# Designing a minibinder for a CopG family ribbon-helix-helix protein

The target is a ribbon-helix-helix protein of the CopG family.

Target sequence: MTIINFKVDEEKKKKIEKITKIKGYKSVSDFIRKIIEKEMDLQNKIDDFLEKNPPLDRKKINIPDYIPDGKYLGISRNSIVAIGNSAQEVASILAEKFPDSASGILHKGHDSEKIDFMFSIFSLDDSKWYHQPLNYL

Starting binder sequence: SRRRPALVVTAVEIISQMGPGLSPEERRAIREALSQKMPPEEVDEILAFGEELRENPAPSPEEQYQAIARFALE

Predicted starting complex, target first:
Amino acid sequence: MTIINFKVDEEKKKKIEKITKIKGYKSVSDFIRKIIEKEMDLQNKIDDFLEKNPPLDRKKINIPDYIPDGKYLGISRNSIVAIGNSAQEVASILAEKFPDSASGILHKGHDSEKIDFMFSIFSLDDSKWYHQPLNYL
Amino acid sequence: SRRRPALVVTAVEIISQMGPGLSPEERRAIREALSQKMPPEEVDEILAFGEELRENPAPSPEEQYQAIARFALE
Repeated sequence: MTIINFKVDEEKKKKIEKITKIKGYKSVSDFIRKIIEKEMDLQNKIDDFLEKNPPLDRKKINIPDYIPDGKYLGISRNSIVAIGNSAQEVASILAEKFPDSASGILHKGHDSEKIDFMFSIFSLDDSKWYHQPLNYL
Repeated sequence: SRRRPALVVTAVEIISQMGPGLSPEERRAIREALSQKMPPEEVDEILAFGEELRENPAPSPEEQYQAIARFALE
């Protein structure tokens, strides 16, 4: 068991004590502990989510040489999960198989350093597709 | 917390990376598509947050993803 210490000015101290009393906490320490526990619980959810849904990283995506240039590759969890002859074909597959996952589309041999998000936010029947590279990948 | 956090993350990522910003036509199209999958209030929050991140990006990709995931799970 360890102690974490921090300082607050007198005005903040008085405000913290007032909030503690109004909200019915047993002590300032108990109030602060509850706030920290709530934040730690949220951070644990974020960490778990990002482990299951890692950010796209172009360097982790292995694109086999046998795939012809001009193919569209559906990417999920840094892996190729769909191959097609058009972005719309691949977007349809991603929407069906991975409707709630972060995913992207890569056009092999064309701006190979970028992953374009072609996402099924729009209807596939007559949708306008957004083509936006992920510049921070 | 939201029901479809992965969809929220993807939508925010797309909006935050739209070049000079969303044209009125683009904004309307995204709003219409997302409204078929989630409540209009949530769609407005997603649009606002994505546009904010486009204007004021996080200092690093890791911080960007942390902020987006927090938004989706909060």

All structures and binding effects described here are computed predictions, and none has been measured.

## The contact faces of binder helices 1, 2 and 4

What do V9M and T10K, both in helix 1, do to the starting binder?

Result: The variant is predicted to bind worse. Binder Val9 and Thr10 rest against the target's Phe49 and Phe119, respectively. With the mutations the binder shifts, its Met9 only grazes target Phe119, and its Lys10 finds no stable partner. A long, charged lysine may suit this aromatic surface poorly, though either mutation could be responsible.

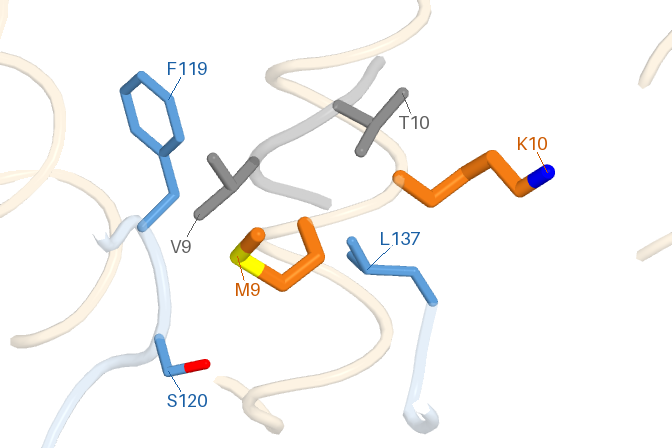
V9M and T10K near target Phe119, Ser120 and Leu137, with the old binder laid onto the new pose, old side chains in gray, new ones in orange and target residues in blue. Dashes in these pictures mark polar contacts in a single prediction; the description keeps to bonds found in a majority of the models.

How does the binder fare with K37L in helix 2 and L73A in helix 4?

Result: Computed binding goes down sharply, and no reliable bound arrangement emerges. Binder Lys37 has no lasting contact to lose, whereas binder Leu73 lies against target Lys45, Ile46 and Phe49. Trimming that leucine to alanine probably removes important nonpolar packing.

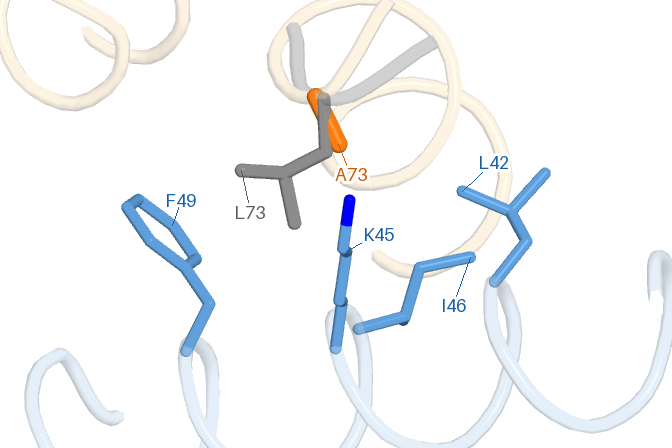
L73A beside target Leu42, Lys45, Ile46 and Phe49, with the variant laid onto the earlier pose.

What about L34W in helix 2 with A69P in helix 4?

Result: Predicted affinity falls steeply, and the binder again cannot be placed with confidence. Originally, binder Leu34 meets target Ile121 and binder Ala69 meets target Leu50. Tryptophan may be too bulky, and proline, which lacks a backbone amide hydrogen, may distort helix 4.

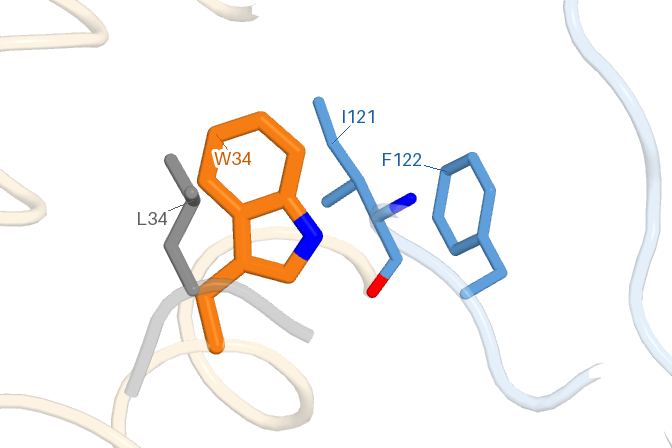
L34W beside target Ile121 and Phe122, with the variant laid onto the earlier pose.

## Binder helix 1 and the target's loops

What happens when helix 1 takes T10N and E13Q?

Result: The modelled interaction gets stronger, and this variant becomes the parent sequence for further mutations. Binder position 10 trades packing against target Phe119 for light contact with target Ser101, Ala102 and Ser103. Binder Glu13 hydrogen-bonds to target Tyr136, which the new glutamine only brushes. Asparagine may suit the serine-containing loop, but these faint contacts do not clearly explain the gain.

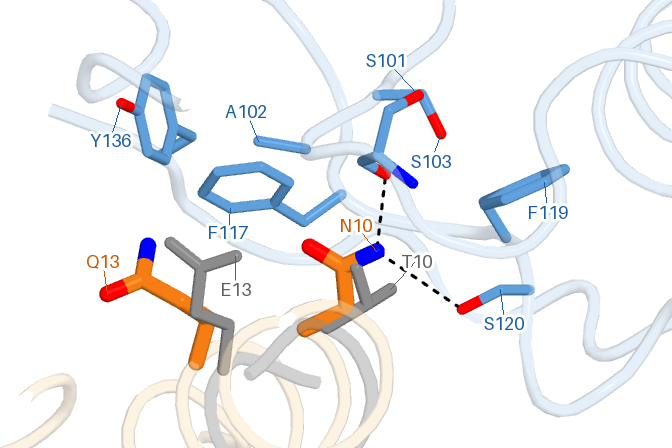
T10N and E13Q with target Ser101, Ala102, Ser103, Phe119 and Tyr136.

How does this parent sequence respond to L7F in helix 1 and A33P in helix 2?

Result: Computed binding goes down. Neither original residue holds a steady contact in the parent sequence. In a shifted pose, binder Phe7 reaches target Ile121 and binder Pro33 skims target Tyr130. Strain from a proline within helix 2 may outweigh the added packing.

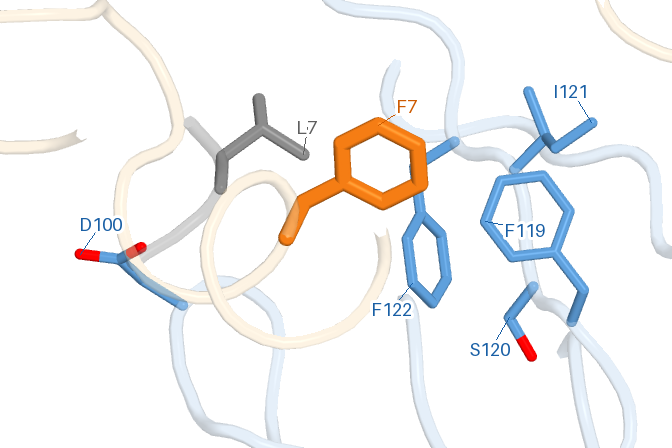
L7F with target Asp100 and Phe119 through Phe122.

What follows from I14A in helix 1 and A69V in helix 4?

Result: Predicted affinity rises greatly, and both mutations join the parent sequence. Binder Ile14 touches target Phe117 and Leu134, while the smaller alanine sits against target Phe117 and Met118. Valine at binder position 69 keeps target Phe49 and Leu50 and adds Ile46.

The binder also moves, bringing its Leu7 onto target Ser120 and its Asn10 onto target Ala102 and Phe117, although its Arg70 loses a hydrogen bond to target Gln43. Plausibly, alanine lets helix 1 settle against the loops while valine fills a hydrophobic space, but this variant cannot separate the effects.

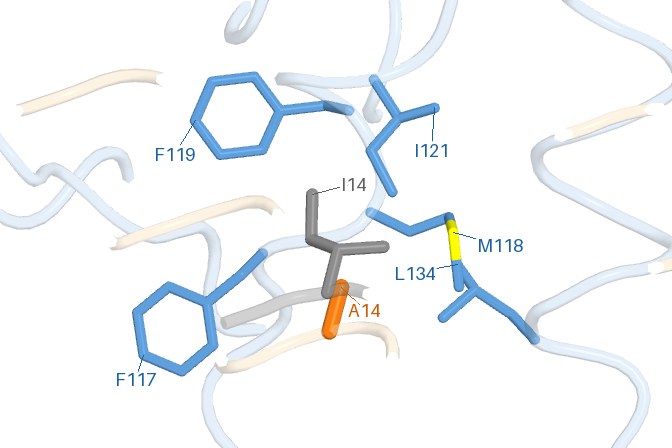
I14A with target Phe117, Met118 and Leu134.

What is the effect of N10Y and Q17E, both in helix 1?

Result: The modelled interaction gets much weaker. In the parent sequence, binder Asn10 nestles against target Ala102, Phe117 and Ser120, hydrogen-bonding to Ser120 and the Ser103 backbone. Tyrosine instead meets target Ser101, Ala102 and Phe119 and bonds to the Ala102 backbone. Binder position 17 loses target Phe117, and binder Leu7, Ala11 and Ala14 also lose contacts as the pose changes. The large ring may push helix 1 out of place, though the new charge could contribute.

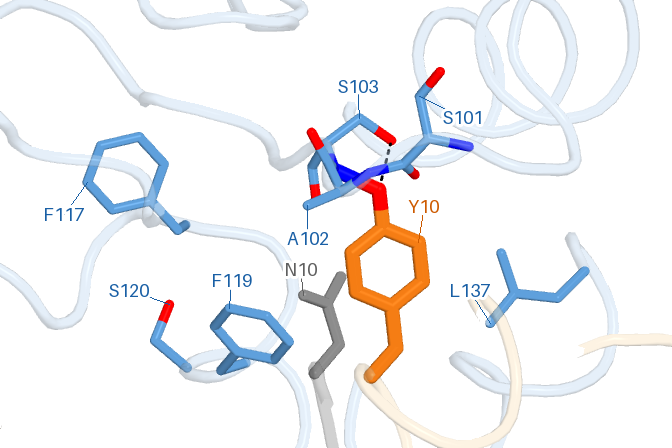
N10Y with target Ser101 through Ser103, Phe117, Phe119 and Ser120.

Where do A14I in helix 1 and V69L in helix 4 lead?

Result: This variant is predicted to bind far worse. Both positions keep their partners, and binder Ile14 even adds target Phe119. However, the binder shifts, its Leu7 leaves target Ser120, and its Asn10 loses target Ala102 and the bond to the Ser103 backbone. Extra bulk seems to disturb the fit elsewhere, despite a new salt bridge between binder Arg4 and target Asp100.

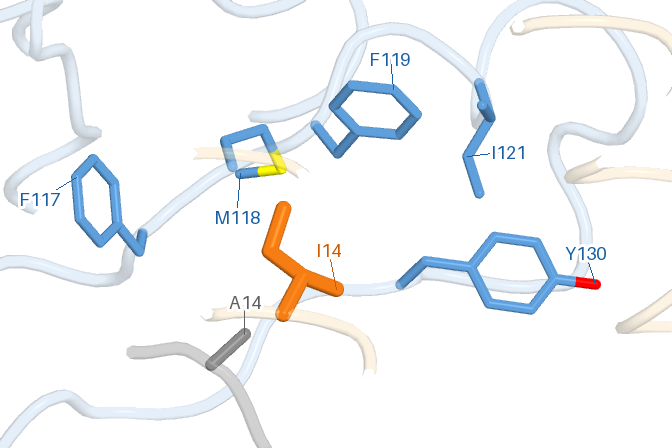
A14I with target Phe117, Met118, Phe119, Ile121 and Tyr130.

What comes of Q13N in helix 1 and M18Q in the loop after it?

Result: Predicted affinity is about the same, so the parent sequence stays. The shorter amide at binder position 13 still reaches target Phe117, and glutamine takes over methionine's contact with target Met118. A new salt bridge from binder Glu32 to target Lys128 brings no evident net gain.

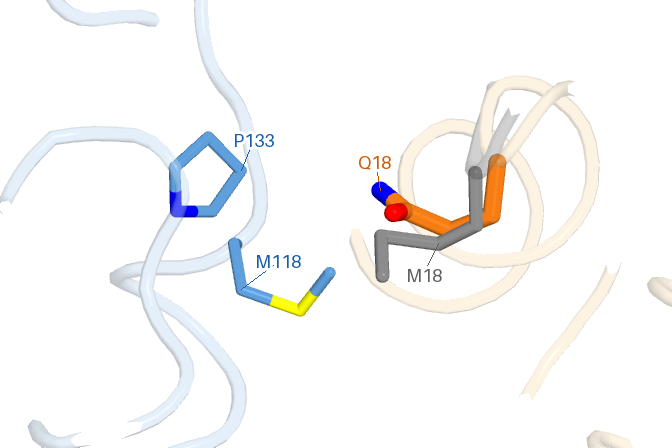
M18Q with target Met118 and Pro133.

## Binder helix 4 and the surface around target Phe49

How do A29Q in helix 2 and L73V in helix 4 affect the design?

Result: Computed binding holds roughly level, and neither mutation is kept. Binder Ala29 rests on target Phe122, which glutamine only grazes. Valine at binder position 73 retains leucine's contacts with target Lys45, Ile46 and Phe49, suggesting that a somewhat smaller hydrophobic group is enough.

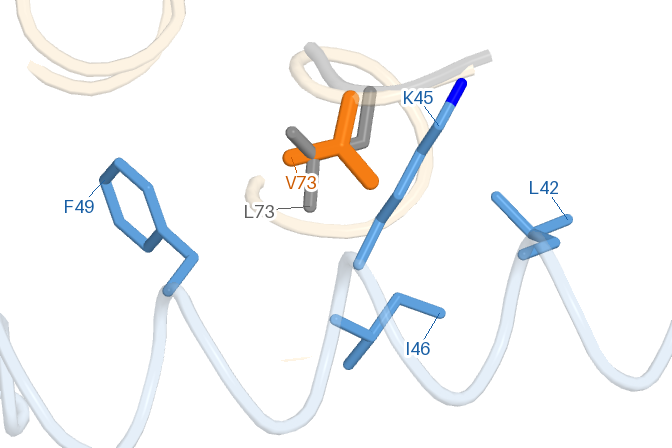
L73V with target Leu42, Lys45, Ile46 and Phe49.

What if the loop mutation M18N is paired with Y65S in helix 4?

Result: Predicted affinity falls a long way. Binder Tyr65 covers target Leu50, Pro54 and Pro55 and hydrogen-bonds to the backbone of target Asn53, whereas serine scarcely reaches Leu50 and Pro55. Binder position 18 exchanges target Met118 for a faint touch on Pro133, and the pose changes. Aromatic rings pack well against prolines, so losing the tyrosine is a plausible cause, though it is not tested alone.

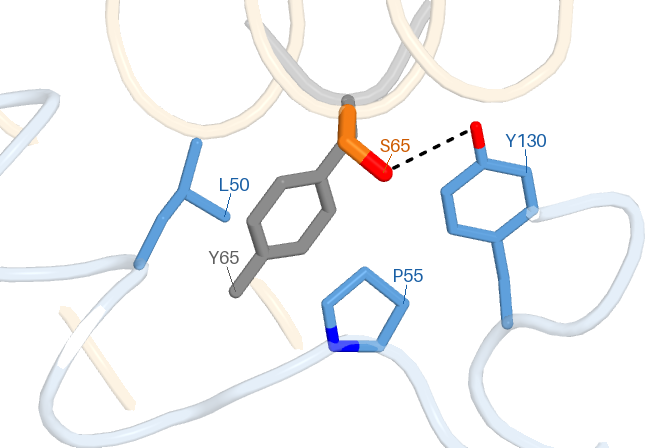
Y65S near target Leu50, Pro55 and Tyr130, with the old binder laid onto the new pose.

What do A6Y in helix 1 and R70E in helix 4 bring?

Result: The modelled interaction gets far weaker. Binder Ala6 fits among target Phe49, Asp100, Ser101 and Ala102, while tyrosine meets only target Phe49 and Asn53 in a shifted pose. Binder Arg70 forms a salt bridge with target Glu39 and lies along Leu42 and Ile46, of which glutamate keeps only Ile46. Crowding and repulsion between like charges could both contribute.

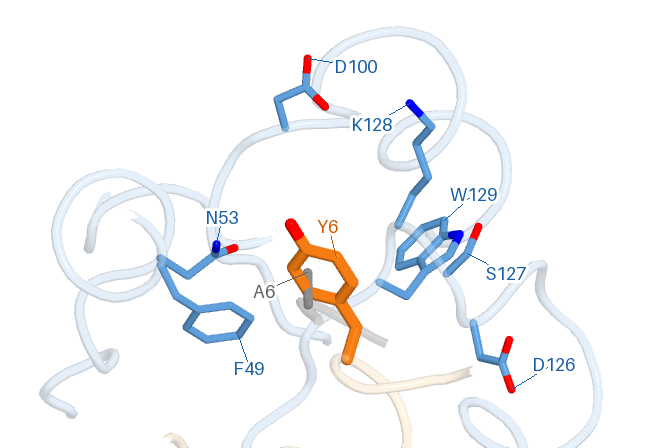
A6Y with target Phe49, Asn53, Asp100 and Asp126 through Trp129.

## Side chains facing the target's loops and helix

How does the design fare with N10I in helix 1 and I30F in helix 2?

Result: It is predicted to bind about as well, and the parent sequence is retained. Binder Ile10 lacks asparagine's hydrogen bonds but lies against target Ala102, Ser103, Phe117, Phe119 and Ser120. Binder Phe30 keeps isoleucine's partners, target Ile121 and Phe122, and adds Met118. Broader packing may make up for the lost polar contacts.

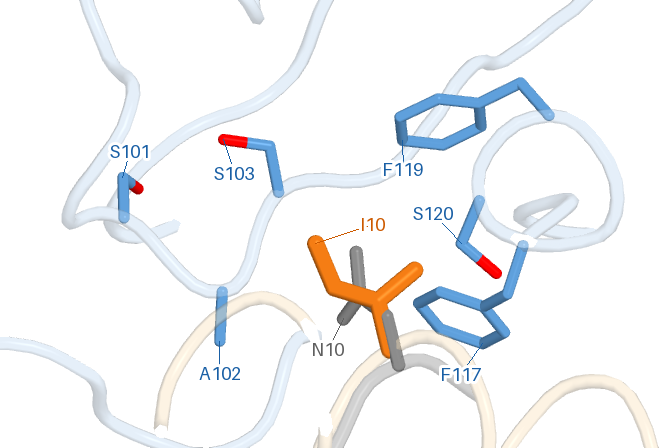
N10I with target Ser101 through Ser103, Phe117, Phe119 and Ser120.

And with N10S in helix 1 and L73F in helix 4?

Result: Computed binding goes down. Binder Ser10 loses asparagine's hydrogen bonds and only brushes target Ala102, Ser103, Phe117 and Ser120. Binder Phe73 keeps leucine's partners, although binder Arg70 slips off target Leu42. Serine is probably too short to bridge the loops, but the bulkier phenylalanine may share the blame.

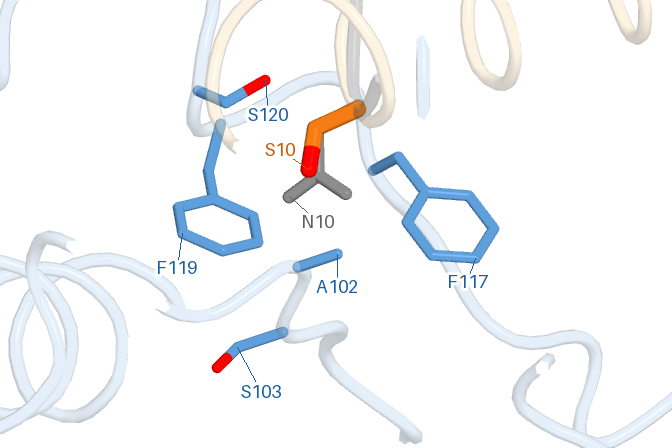
N10S with target Ala102, Ser103, Phe117, Phe119 and Ser120.

What happens when helix 4 carries V69A and L73D?

Result: Predicted affinity falls sharply, leaving no dependable model of the complex. Binder Val69 and Leu73 together cover target Lys45, Ile46, Phe49 and Leu50. Alanine offers less nonpolar surface, and aspartate's charge would be costly to bury. Since the starting binder finds a pose with Ala69, aspartate is the likelier reason that this variant does not.

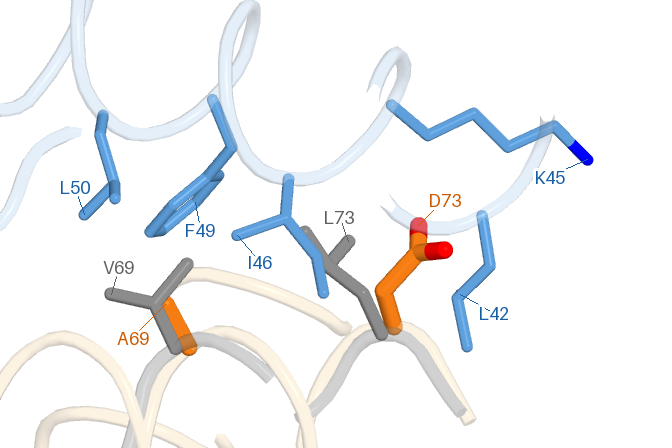
V69A and L73D with target Leu42, Lys45, Ile46, Phe49 and Leu50.

What is the effect of A6W and A11W in helix 1?

Result: The variant is predicted to bind much worse. Both tryptophans keep the alanines' partners. Binder Trp6 adds target Asn53 and a hydrogen bond to the Asp100 backbone, and binder Trp11 reaches target Ser120 and Leu124 as well as Ile121. Yet the pose moves, and binder Leu7 and Asn10 lose loop contacts. The large rings appear to gain local contact at the expense of the whole helix's fit.

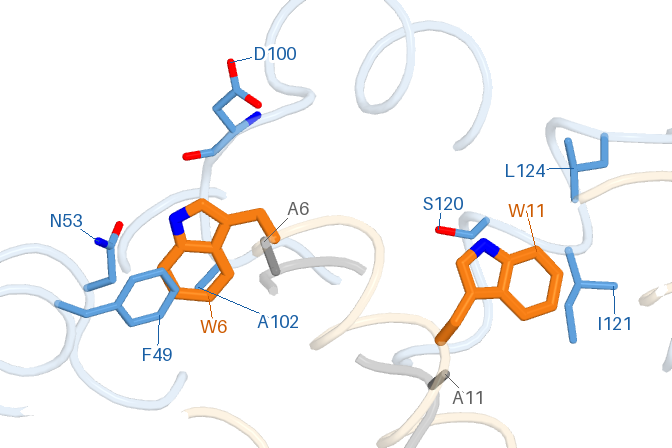
A6W and A11W with target Phe49, Asn53, Asp100, Ser120, Ile121 and Leu124.

How does helix 4 respond to Q66I and L73M?

Result: The modelled interaction is essentially unchanged, and the mutations are not carried forward. Binder Gln66 leans on target Leu50, which isoleucine touches only lightly. Flexible, nonpolar methionine at binder position 73 preserves the contacts with target Lys45, Ile46 and Phe49, apparently standing in well for leucine.

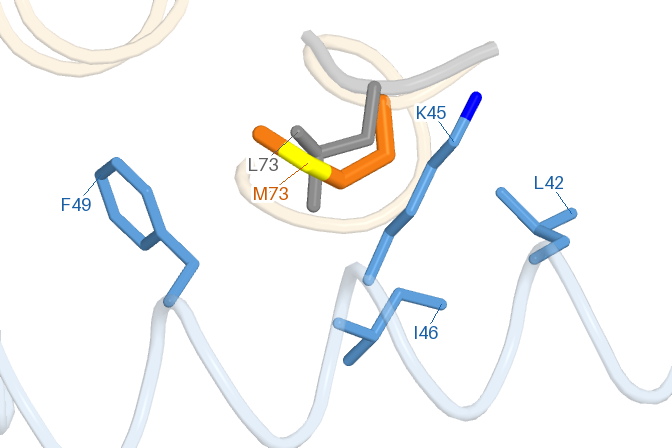
L73M with target Leu42, Lys45, Ile46 and Phe49.

What do Q13N and A14I do together in helix 1?

Result: Computed binding goes down steeply. Both positions still touch target Phe117, and binder position 14 keeps target Met118. But the binder shifts, its Leu7 leaves target Ser120, and its Asn10 comes away from target Ala102 and Phe117. Because Q13N is tolerated alongside M18Q, A14I is the likely cause, perhaps by propping helix 1 away from the loops.

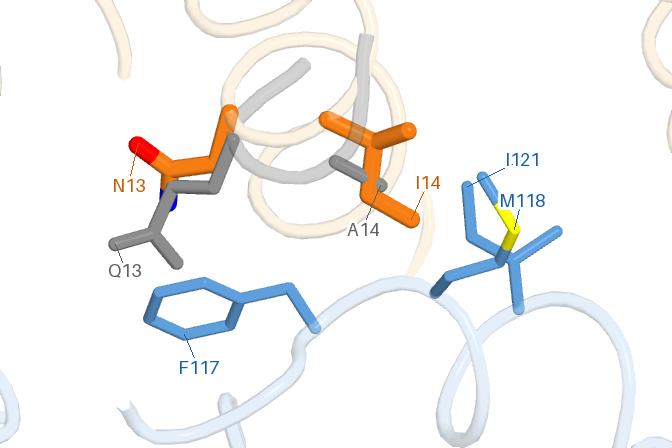
Q13N and A14I with target Phe117, Met118 and Ile121.

## The whole interface

The best design carries T10N, E13Q, I14A and A69V. It is predicted to bind far better than the starting binder, with a confidently modelled interface.

Final binder sequence: SRRRPALVVNAVQAISQMGPGLSPEERRAIREALSQKMPPEEVDEILAFGEELRENPAPSPEEQYQAIVRFALE

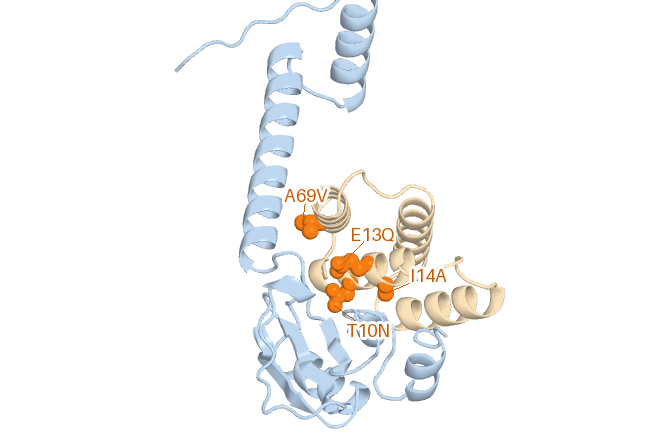
The final complex, with the target in pale blue, the binder in pale orange and the side chains changed by T10N, E13Q, I14A and A69V as orange spheres.

Along the target's loops, the predictions favor a closely fitting helix 1. Alanine at binder position 14, facing target Phe117 and Met118, has the best support, and alanines also seem suitable at binder positions 6 and 11. Binder position 10 appears to need a medium-sized side chain, either asparagine for hydrogen bonds or isoleucine, tested only with I30F, for packing. In helix 2, the binder's nonpolar Ile30, Ala33 and Leu34 cover the patch formed by target Ile121 and Phe122.

On the target helix bearing Ile46, Phe49 and Leu50, the predictions favor moderate hydrophobic groups, with valine at binder position 69 and leucine, valine or methionine at 73. They also support keeping binder Tyr65 against the target's prolines and binder Arg70 opposite target Glu39, though this evidence comes from paired mutations.

The predictions argue against helix prolines, a tiny or charged residue at binder position 73, aromatic rings at 6, 10 and 11, and isoleucine at 14. A larger side chain that gains contacts of its own can still lower predicted affinity if it moves the rest of helix 1 off the target's loops.